# Side chains at a minibinder's interface with a DUF192 protein

The binder covered a mixed surface on a DUF192 domain-containing protein from Cyanobacteriota: a short helix, a largely hydrophobic patch, and a long loop bearing aromatic and basic side chains. All structures and binding effects described here were computed, and none was measured.

Target sequence: MLSALVLGAGCGPTPSTTEPPATTDNAPSTPTATETPMADPRGQQLAVTAVTTLGGEEIFLEVAATPQQQALGLMYRDALPSDRGMLFPMGRSRPVSFWMKNVPVALDMVFVHQGQIVGLIEAPPCTADPCPTYGPGSQLVDQVIELRAGRAAELGLAVGDEVVIREVGE

Starting binder, 83 residues: IGFTIGDYEQRLIEESLRETEERLRRGEADEDDELIAEILREILRRIGRDDAVFFASHYLRLVRERMRIRDPKLRRLVDAFVR

Co-folded model of the target and the binder:
């Protein structure tokens, strides 16, 4: 059996090969252990391809266009700058659910339908399963904007306010 | 924040699954219905897990691309996860 199945009774190295045995040569060094106060590599950085004016200030938006990007969202990320947010275009209007699982900082959620704010929620990090879910109940939503916690209040946002989102180039 | 499967999607899944299982029980299902039912059951099992949306998006794309969608609730579900 070709697979010689790596047989090994229960261990499983492929016989075929290994990295070369450790030559004591110094050519490669292991990467430095753990060094990063940097962004967690499990987080995502998305292209800023949208902008909106909220409370008279321009907010530049990373766009989470795919379901995978929307599921990951702002997980594992540090606080957003005051002029930045993340946009979740939901496609057809529908009720939505979002959560703070794996989000290390509090965030403001702005729920939008047909160019108007229909919900505003500030949510803390989730510290224990099951994580709460957030949304404006059964109201329809077509866009969600995430901002740094407290930003909606600083901008004076209220339910019913108009929101215009414009596309910008790379 | 992250998008997750909530009450809206769960209701669509449950209603579509019920309709698909009814066709299976009545002997009116096709081969796709059996696979669709399994996909929907597994999505329900994964609700609340980190990988639920990833699982749903992947397999509902396969449903759209390779299978017959026989009810409008399944179509709305596909639209929610496959763009």
């Amino acid at each position: 059996m070709l697979s010689a199945l790596v047989l090994g009774a229960g261990c499983g190295p492929t016989p075929s090969t290994t990295e070369p045995p450790a030559t004591t040569d110094n050519a490669p060094s292991t990467p430095t252990a753990t060094e990063t106060p940097m962004a967690d590599p499990r987080g995502q950085q998305l292209a800023v391809t949208a902008v909106t004016t909220l409370g008279g200030e321009e907010i530049f938006l990373e766009v989470a266009a795919t379901p995978q990007q929307q599921a990951l969202g702002l997980m594992y990320r540090d606080a957003l700058p005051s002029d930045r947010g993340m946009l979740f275009p939901m496609g057809r209007s529908r009720p939505v659910s979002f959560w703070m699982k794996n989000v290390p900082v509090a965030l403001d959620m702005v729920f939008v339908h047909q160019g108007q704010i229909v919900g505003l929620i500030e949510a803390p990090p989730c510290t224990a399963d099951p994580c709460p879910t957030y949304g404006p109940g059964s109201q329809l939503v077509d866009q969600v904007i995430e901002l740094r916690a407290g930003r909606a209040a600083e901008l004076g946002l209220a339910v019913g306010d108009e929101v215009v989102i414009r596309e910008v180039g790379e | 924040i992250g998008f997750t499967i909530g009450d809206y999607e769960q209701r669509l899944i449950e209603e579509s699954l019920r309709e698909t299982e009814e066709r299976l029980r009545r002997g009116e299902a096709d081969e796709d219905d059996e696979l669709i039912a399994e996909i929907l059951r597994e999505i329900l099992r994964r609700i609340g897990r980190d990988d639920a949306v990833f699982f749903a998006s992947h397999y509902l794309r396969l449903v759209r691309e390779r299978m017959r969608i026989r009810d409008p609730k399944l179509r709305r579900l596909v639209d929610a996860f496959v763009r």

The binder's first four residues formed backbone hydrogen bonds with target L74, W99, Q70 and S97. Its third helix lay against the target's short helix, while its first and fourth helices met the loop around target R94. Each round compared a variant with the parent, meaning the best design up to that point. All substitutions were in the binder.

## Round 1: Position 8

With Y to Q at position 8, the binder was predicted to underperform the parent by a wide margin. Binder Y8 had rested against target R94 and P95, and the variant could not be placed reliably. An aromatic ring offers a broad face to proline and arginine, which a flexible, polar glutamine probably could not replace.

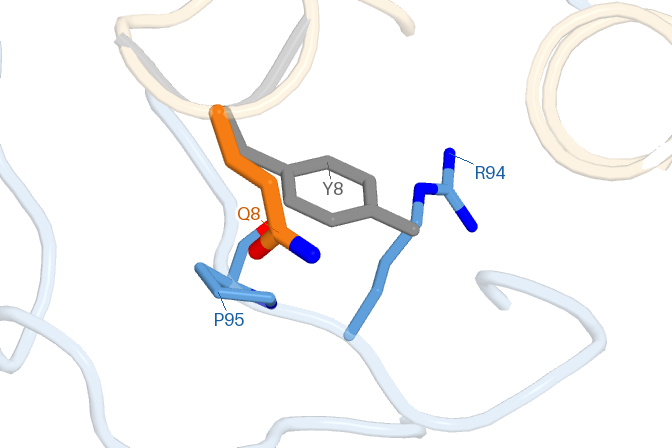
Y to Q at position 8 on the parent's pose, with the old side chain gray, the new one orange, and target R94 and P95 blue. Here and below, any dashes link polar atoms that lie close in one sampled model; the discussion ignores those that don't recur across predictions.

## Round 2: Positions 1 and 6

Comparing I to M at position 1 plus G to D at position 6 with the parent gave the parent a large predicted advantage. Binder I1 had nestled among target residues including F88, F98, M100 and M109, whereas binder G6 only grazed target S97. No dependable binding arrangement emerged, and the effects of the two substitutions could not be separated.

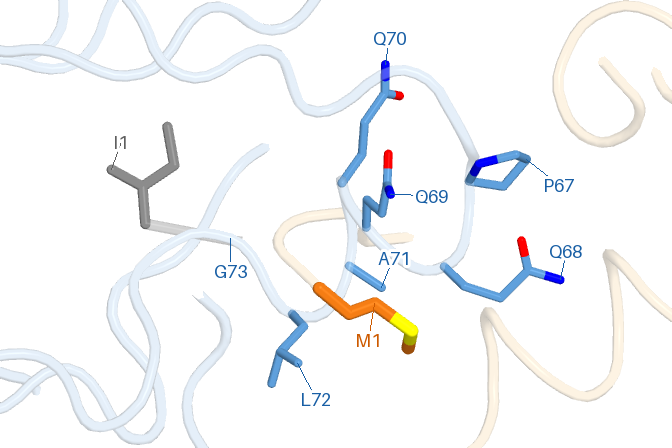
I to M at position 1 on the parent's pose, with target P67 through G73.

## Round 3: Positions 2, 9, 49 and 57

As a result of G to H at position 2, E to I at position 9, R to S at position 49 and S to R at position 57, much predicted affinity was lost. Binder G2 had shared a backbone hydrogen bond with target W99, and binder S57 had touched target P67; the other two positions were peripheral. The variant's placement was uncertain. Crowding at position 2 or 57 was plausible, though neither was isolated here.

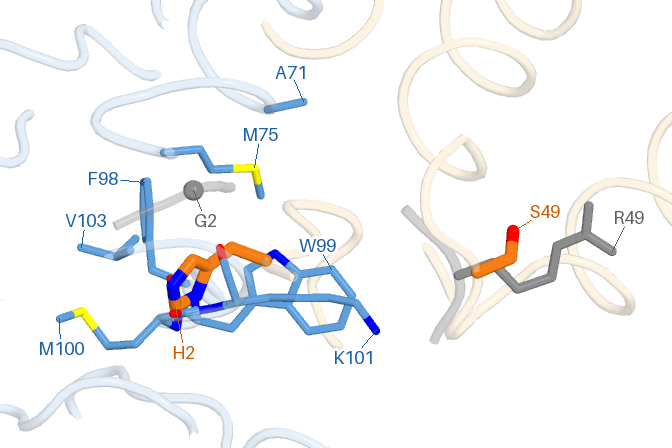
G to H at position 2 and R to S at position 49 on the parent's pose, with target residues including A71, W99 and K101.

## Round 4: Positions 1 and 50

Carrying I to K at position 1 and D to L at position 50, the binder fell far short of the parent in predicted binding. It sat differently on the target, and its K1 found no stable partner. Binder D50 had formed a salt bridge with target K101 and a hydrogen bond with target N102, but leucine merely brushed target S138. Bringing a charge to a mostly hydrophobic site and removing one from a polar site could each have contributed.

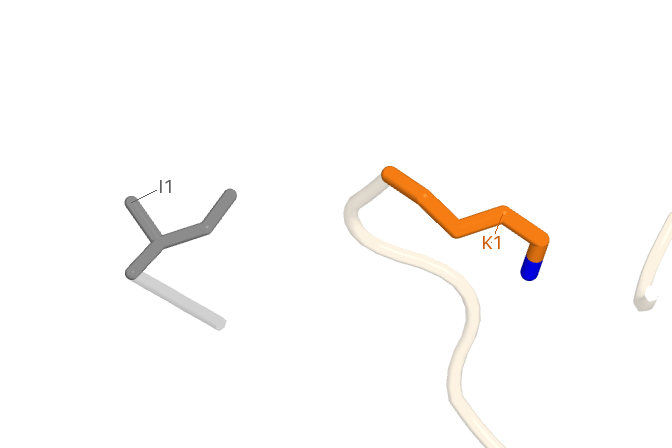
I to K at position 1, with the parent laid onto the variant's pose and no target residue in view.

## Round 5: Positions 2, 3, 4 and 50

G to V at position 2, F to M at position 3, T to V at position 4 and D to L at position 50 were set against the parent, and the prediction strongly favored the parent. The variant had no trustworthy pose. Binder F3 had lain against target Q70, M90 and F98, and binder T4 along target S97 to W99. Altering this hydrogen-bonded segment while removing the charge at position 50 may have disturbed several anchors together.

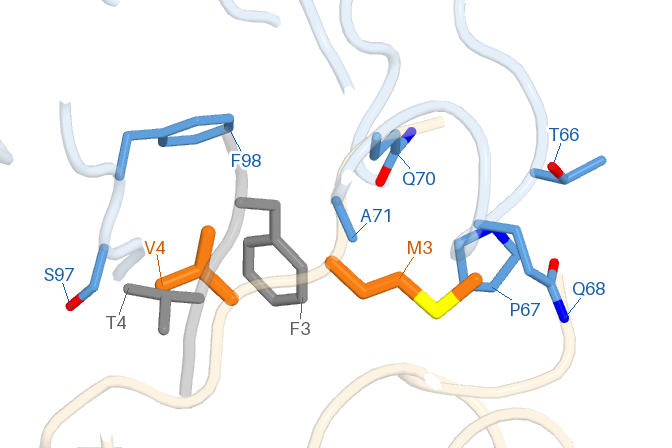
F to M at position 3 and T to V at position 4 on the parent's pose, with target residues including Q70, S97 and F98.

## Round 6: Positions 76 and 80

Through R to E at position 76 and A to W at position 80, predicted affinity was gained, and the variant became the parent. Binder R76 had lacked a steady partner, whereas glutamate formed a salt bridge with target R92. Tryptophan kept alanine's contact with target R94 and also reached target M90. Binder R83 no longer sat near the like charge of target R94, and it gained contacts with target A65 and P67. Better charge matching and more buried surface probably helped, although their shares were unknown.

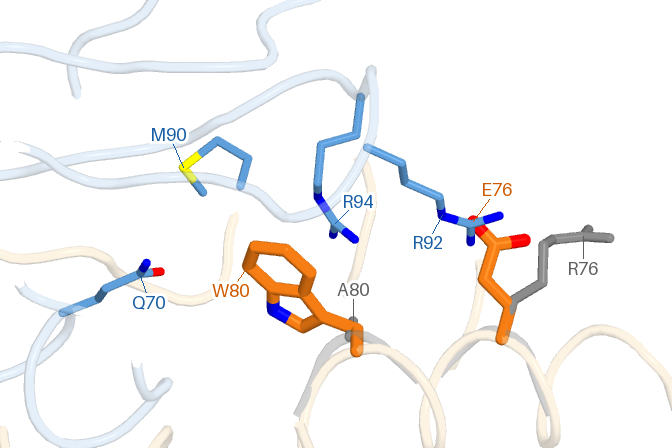
R to E at position 76 and A to W at position 80 in the variant's pose, with target Q70, M90, R92 and R94.

## Round 7: Positions 34, 48, 49 and 80

With E to I at position 34, G to E at position 48, R to I at position 49 and W to Y at position 80, the binder was computed to perform far below the parent. Binder Y80 hydrogen-bonded to the backbone of target P95 but lacked tryptophan's contact with target M90. The pose shifted, separating binder Y8 from target R94 and binder V53 from target P67, and breaking the salt bridge to target K101. New contacts, including binder E48 against target P130, apparently did not compensate.

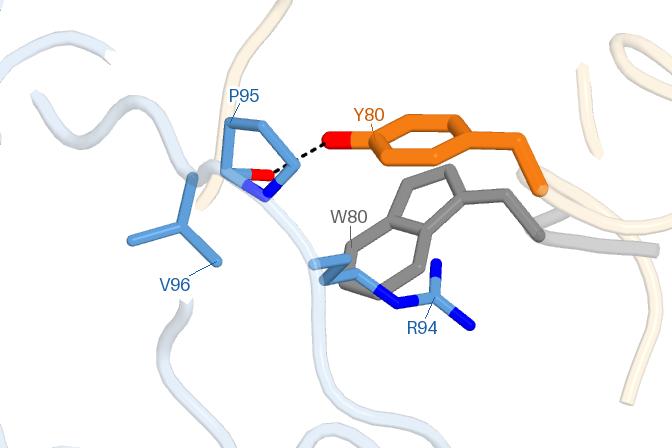
W to Y at position 80 in the variant's pose, with target R94, P95 and V96.

## Round 8: Position 2

For G to L at position 2, the predicted advantage lay heavily with the parent. Glycine had bonded through its backbone to target W99, and leucine left the binder without a reliable placement. Histidine and valine had accompanied the same result, but this substitution stood alone. The likely reading was that such a close backbone approach left little room for a side chain.

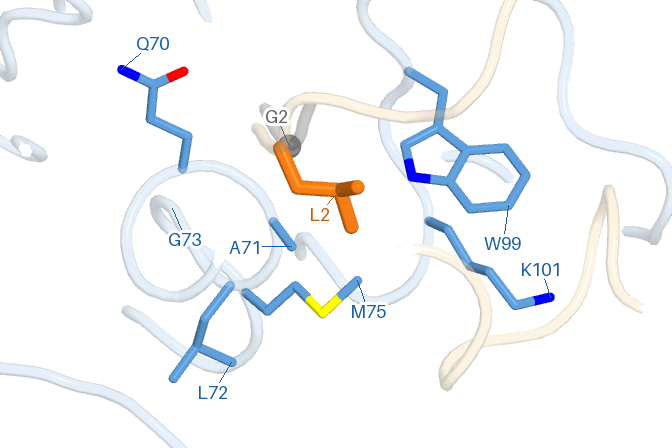
G to L at position 2, with target residues including A71, M75 and W99.

## Round 9: Position 59

After Y to I at position 59, predicted affinity was essentially neither gained nor lost, and the parent was retained. Tyrosine had only skimmed target A9, and isoleucine made no lasting contact. This position seemed to contribute little to the interface.

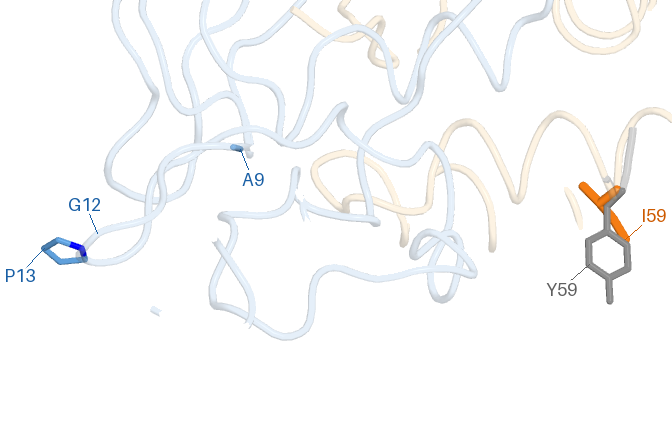
Y to I at position 59, with target A9, G12 and P13.

## Round 10: Position 1

With I to G at position 1, the binder was predicted to outperform the parent, and it took the parent's place. Glycine gave up isoleucine's hydrophobic contacts, yet kept the backbone hydrogen bond to target L74 and added others to target W99 and E146. The gain came even though binder D50 lost its salt bridge to target K101. Removing the side chain may have let the chain's end settle into a better hydrogen-bonding position than bulkier residues allowed.

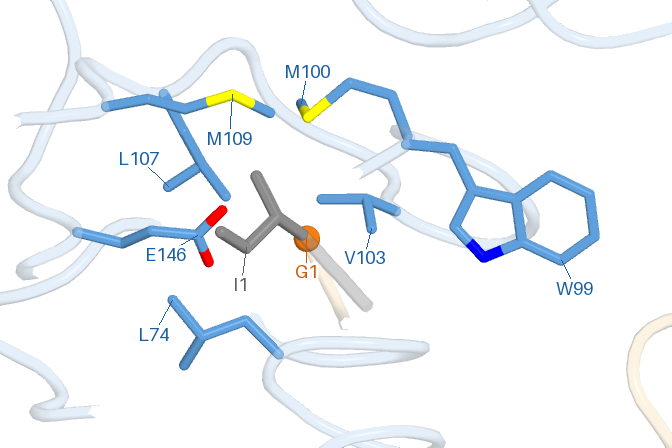
I to G at position 1, with target residues including L74, W99 and E146.

## Round 11: Positions 6, 57, 61 and 79

Weighing G to S at position 6, S to E at position 57, R to E at position 61 and D to E at position 79 against the parent left the parent far ahead in modelled binding. Binder E57 met target P67, and binder E79 met target R92, but the pose moved. Binder G1 lost its bond to target W99, and binder D50 let go of target K101 and N102. Those losses may have outweighed the additions.

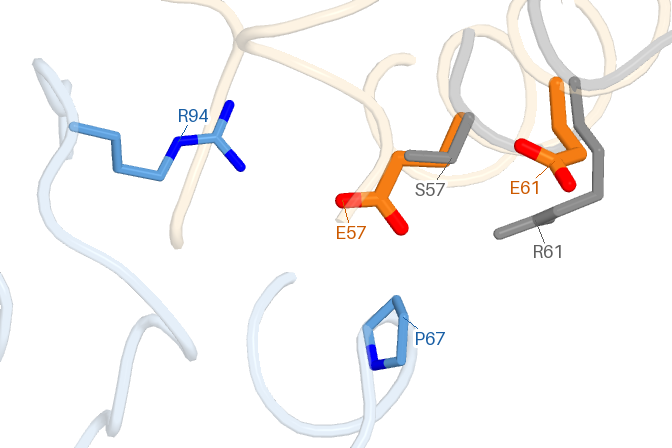
S to E at position 57 and R to E at position 61 in the variant's pose, with target P67 and R94.

## Round 12: Positions 57, 62, 79 and 80

Following S to Y at position 57, L to Y at position 62, D to E at position 79 and W to I at position 80, expected affinity was about unchanged, so the parent stayed. Binder Y57 leaned on target Q68, and binder E79 formed a salt bridge with target R92. Binder I80 held target R94 but not M90, while position 62 remained off the interface. Gains and losses may have cancelled.

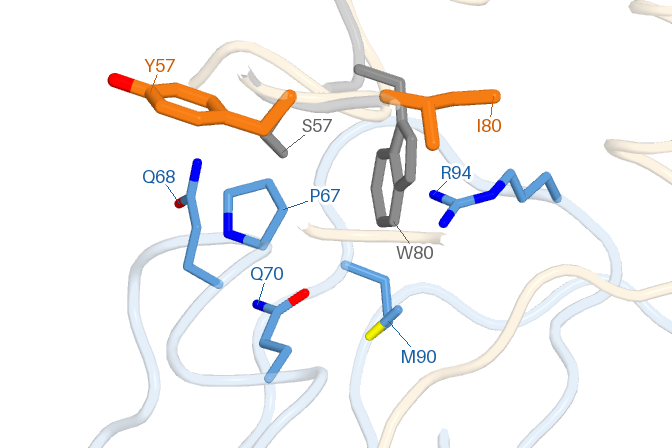
W to I at position 80 and S to Y at position 57, with target P67, Q68, Q70, M90 and R94.

## Round 13: Positions 4 and 6

Given T to L at position 4 and G to Y at position 6, the binder was predicted to trail the parent badly. Binder L4 kept the backbone bond to target S97 and added contacts with target F98 and T133, while binder Y6 lay against target S97 and T133. These contacts did not explain the loss.

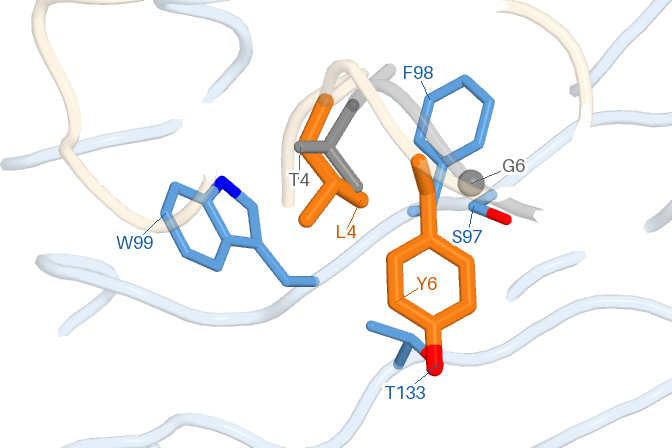
T to L at position 4 and G to Y at position 6, with target S97, F98, W99 and T133.

## Round 14: Positions 3, 50, 54 and 80

When F to W at position 3, D to E at position 50, F to I at position 54 and W to I at position 80 were compared with the parent, the predicted advantage went to the variant. All four were carried forward. Binder W3 kept phenylalanine's contacts with target Q70, M90 and F98 and extended to target P67. Binder E50 preserved the contacts with target K101 and N102, while binder I54 and I80 gave up target A71 and M90, respectively. The larger ring at position 3 offered a plausible explanation, but no variant tested it alone.

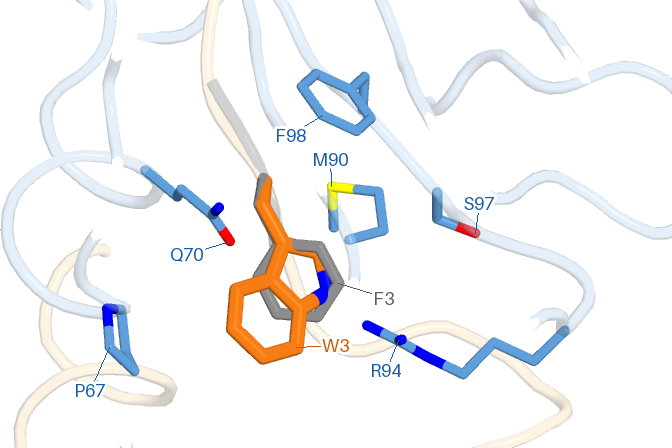
F to W at position 3, with target residues including P67, Q70, M90 and F98.

## Round 15: Position 53

As a result of V to G at position 53, predicted affinity dropped sharply. Valine had fitted against target P67 and A71, whereas glycine made no steady contact. Binder W3 and R83 also lost target P67, and binder T4 lost target F98. Valine therefore seemed to support the surrounding interface, and glycine may also have loosened the binder's third helix.

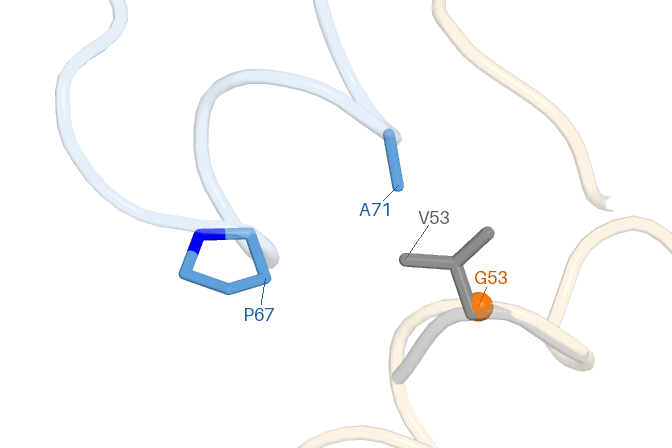
V to G at position 53, with target P67 and A71.

## The best design

The round 14 variant ranked highest, far above the start in predicted binding. It differed from the start by carrying G1, W3, E50, I54, E76 and I80.

Final sequence: GGWTIGDYEQRLIEESLRETEERLRRGEADEDDELIAEILREILRRIGREDAVIFASHYLRLVRERMRIRDPKLRELVDIFVR

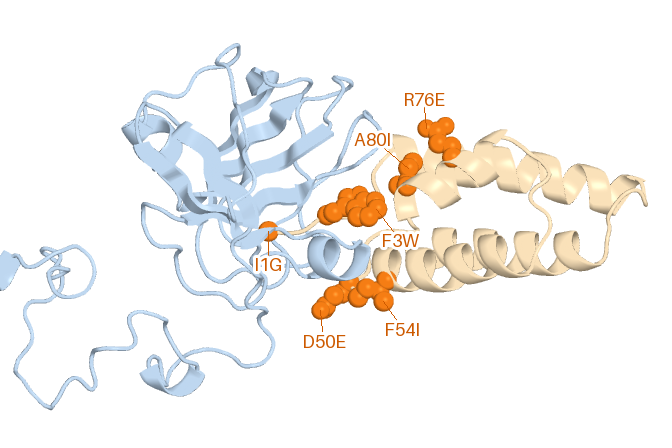
The whole final complex, with the target pale blue, the binder pale orange, and side chains that differ from the start as orange spheres.

## What this target wants from a binder

The predictions favored an N-terminal segment that hydrogen-bonded closely to the target's backbone, with glycine at binder positions 1 and 2 and a large aromatic ring at position 3. They also favored keeping binder T4 and G6, though these were only changed in combinations. Binder Y8 against target R94 and P95, and the compact hydrophobic binder V53 against target P67 and A71, were each costly to replace.

Around this core, the preferred designs placed acidic side chains near basic ones: binder position 50 by target K101, and binder positions 76 and 79 by target R92. They carried a hydrophobic tryptophan or isoleucine at binder position 80, beside target R94.

The predictions argued against adding bulk at binder position 2, removing the ring at 8 or stripping the side chain from 53. They also disfavored combinations that added contacts while shifting the binder away from its existing ones.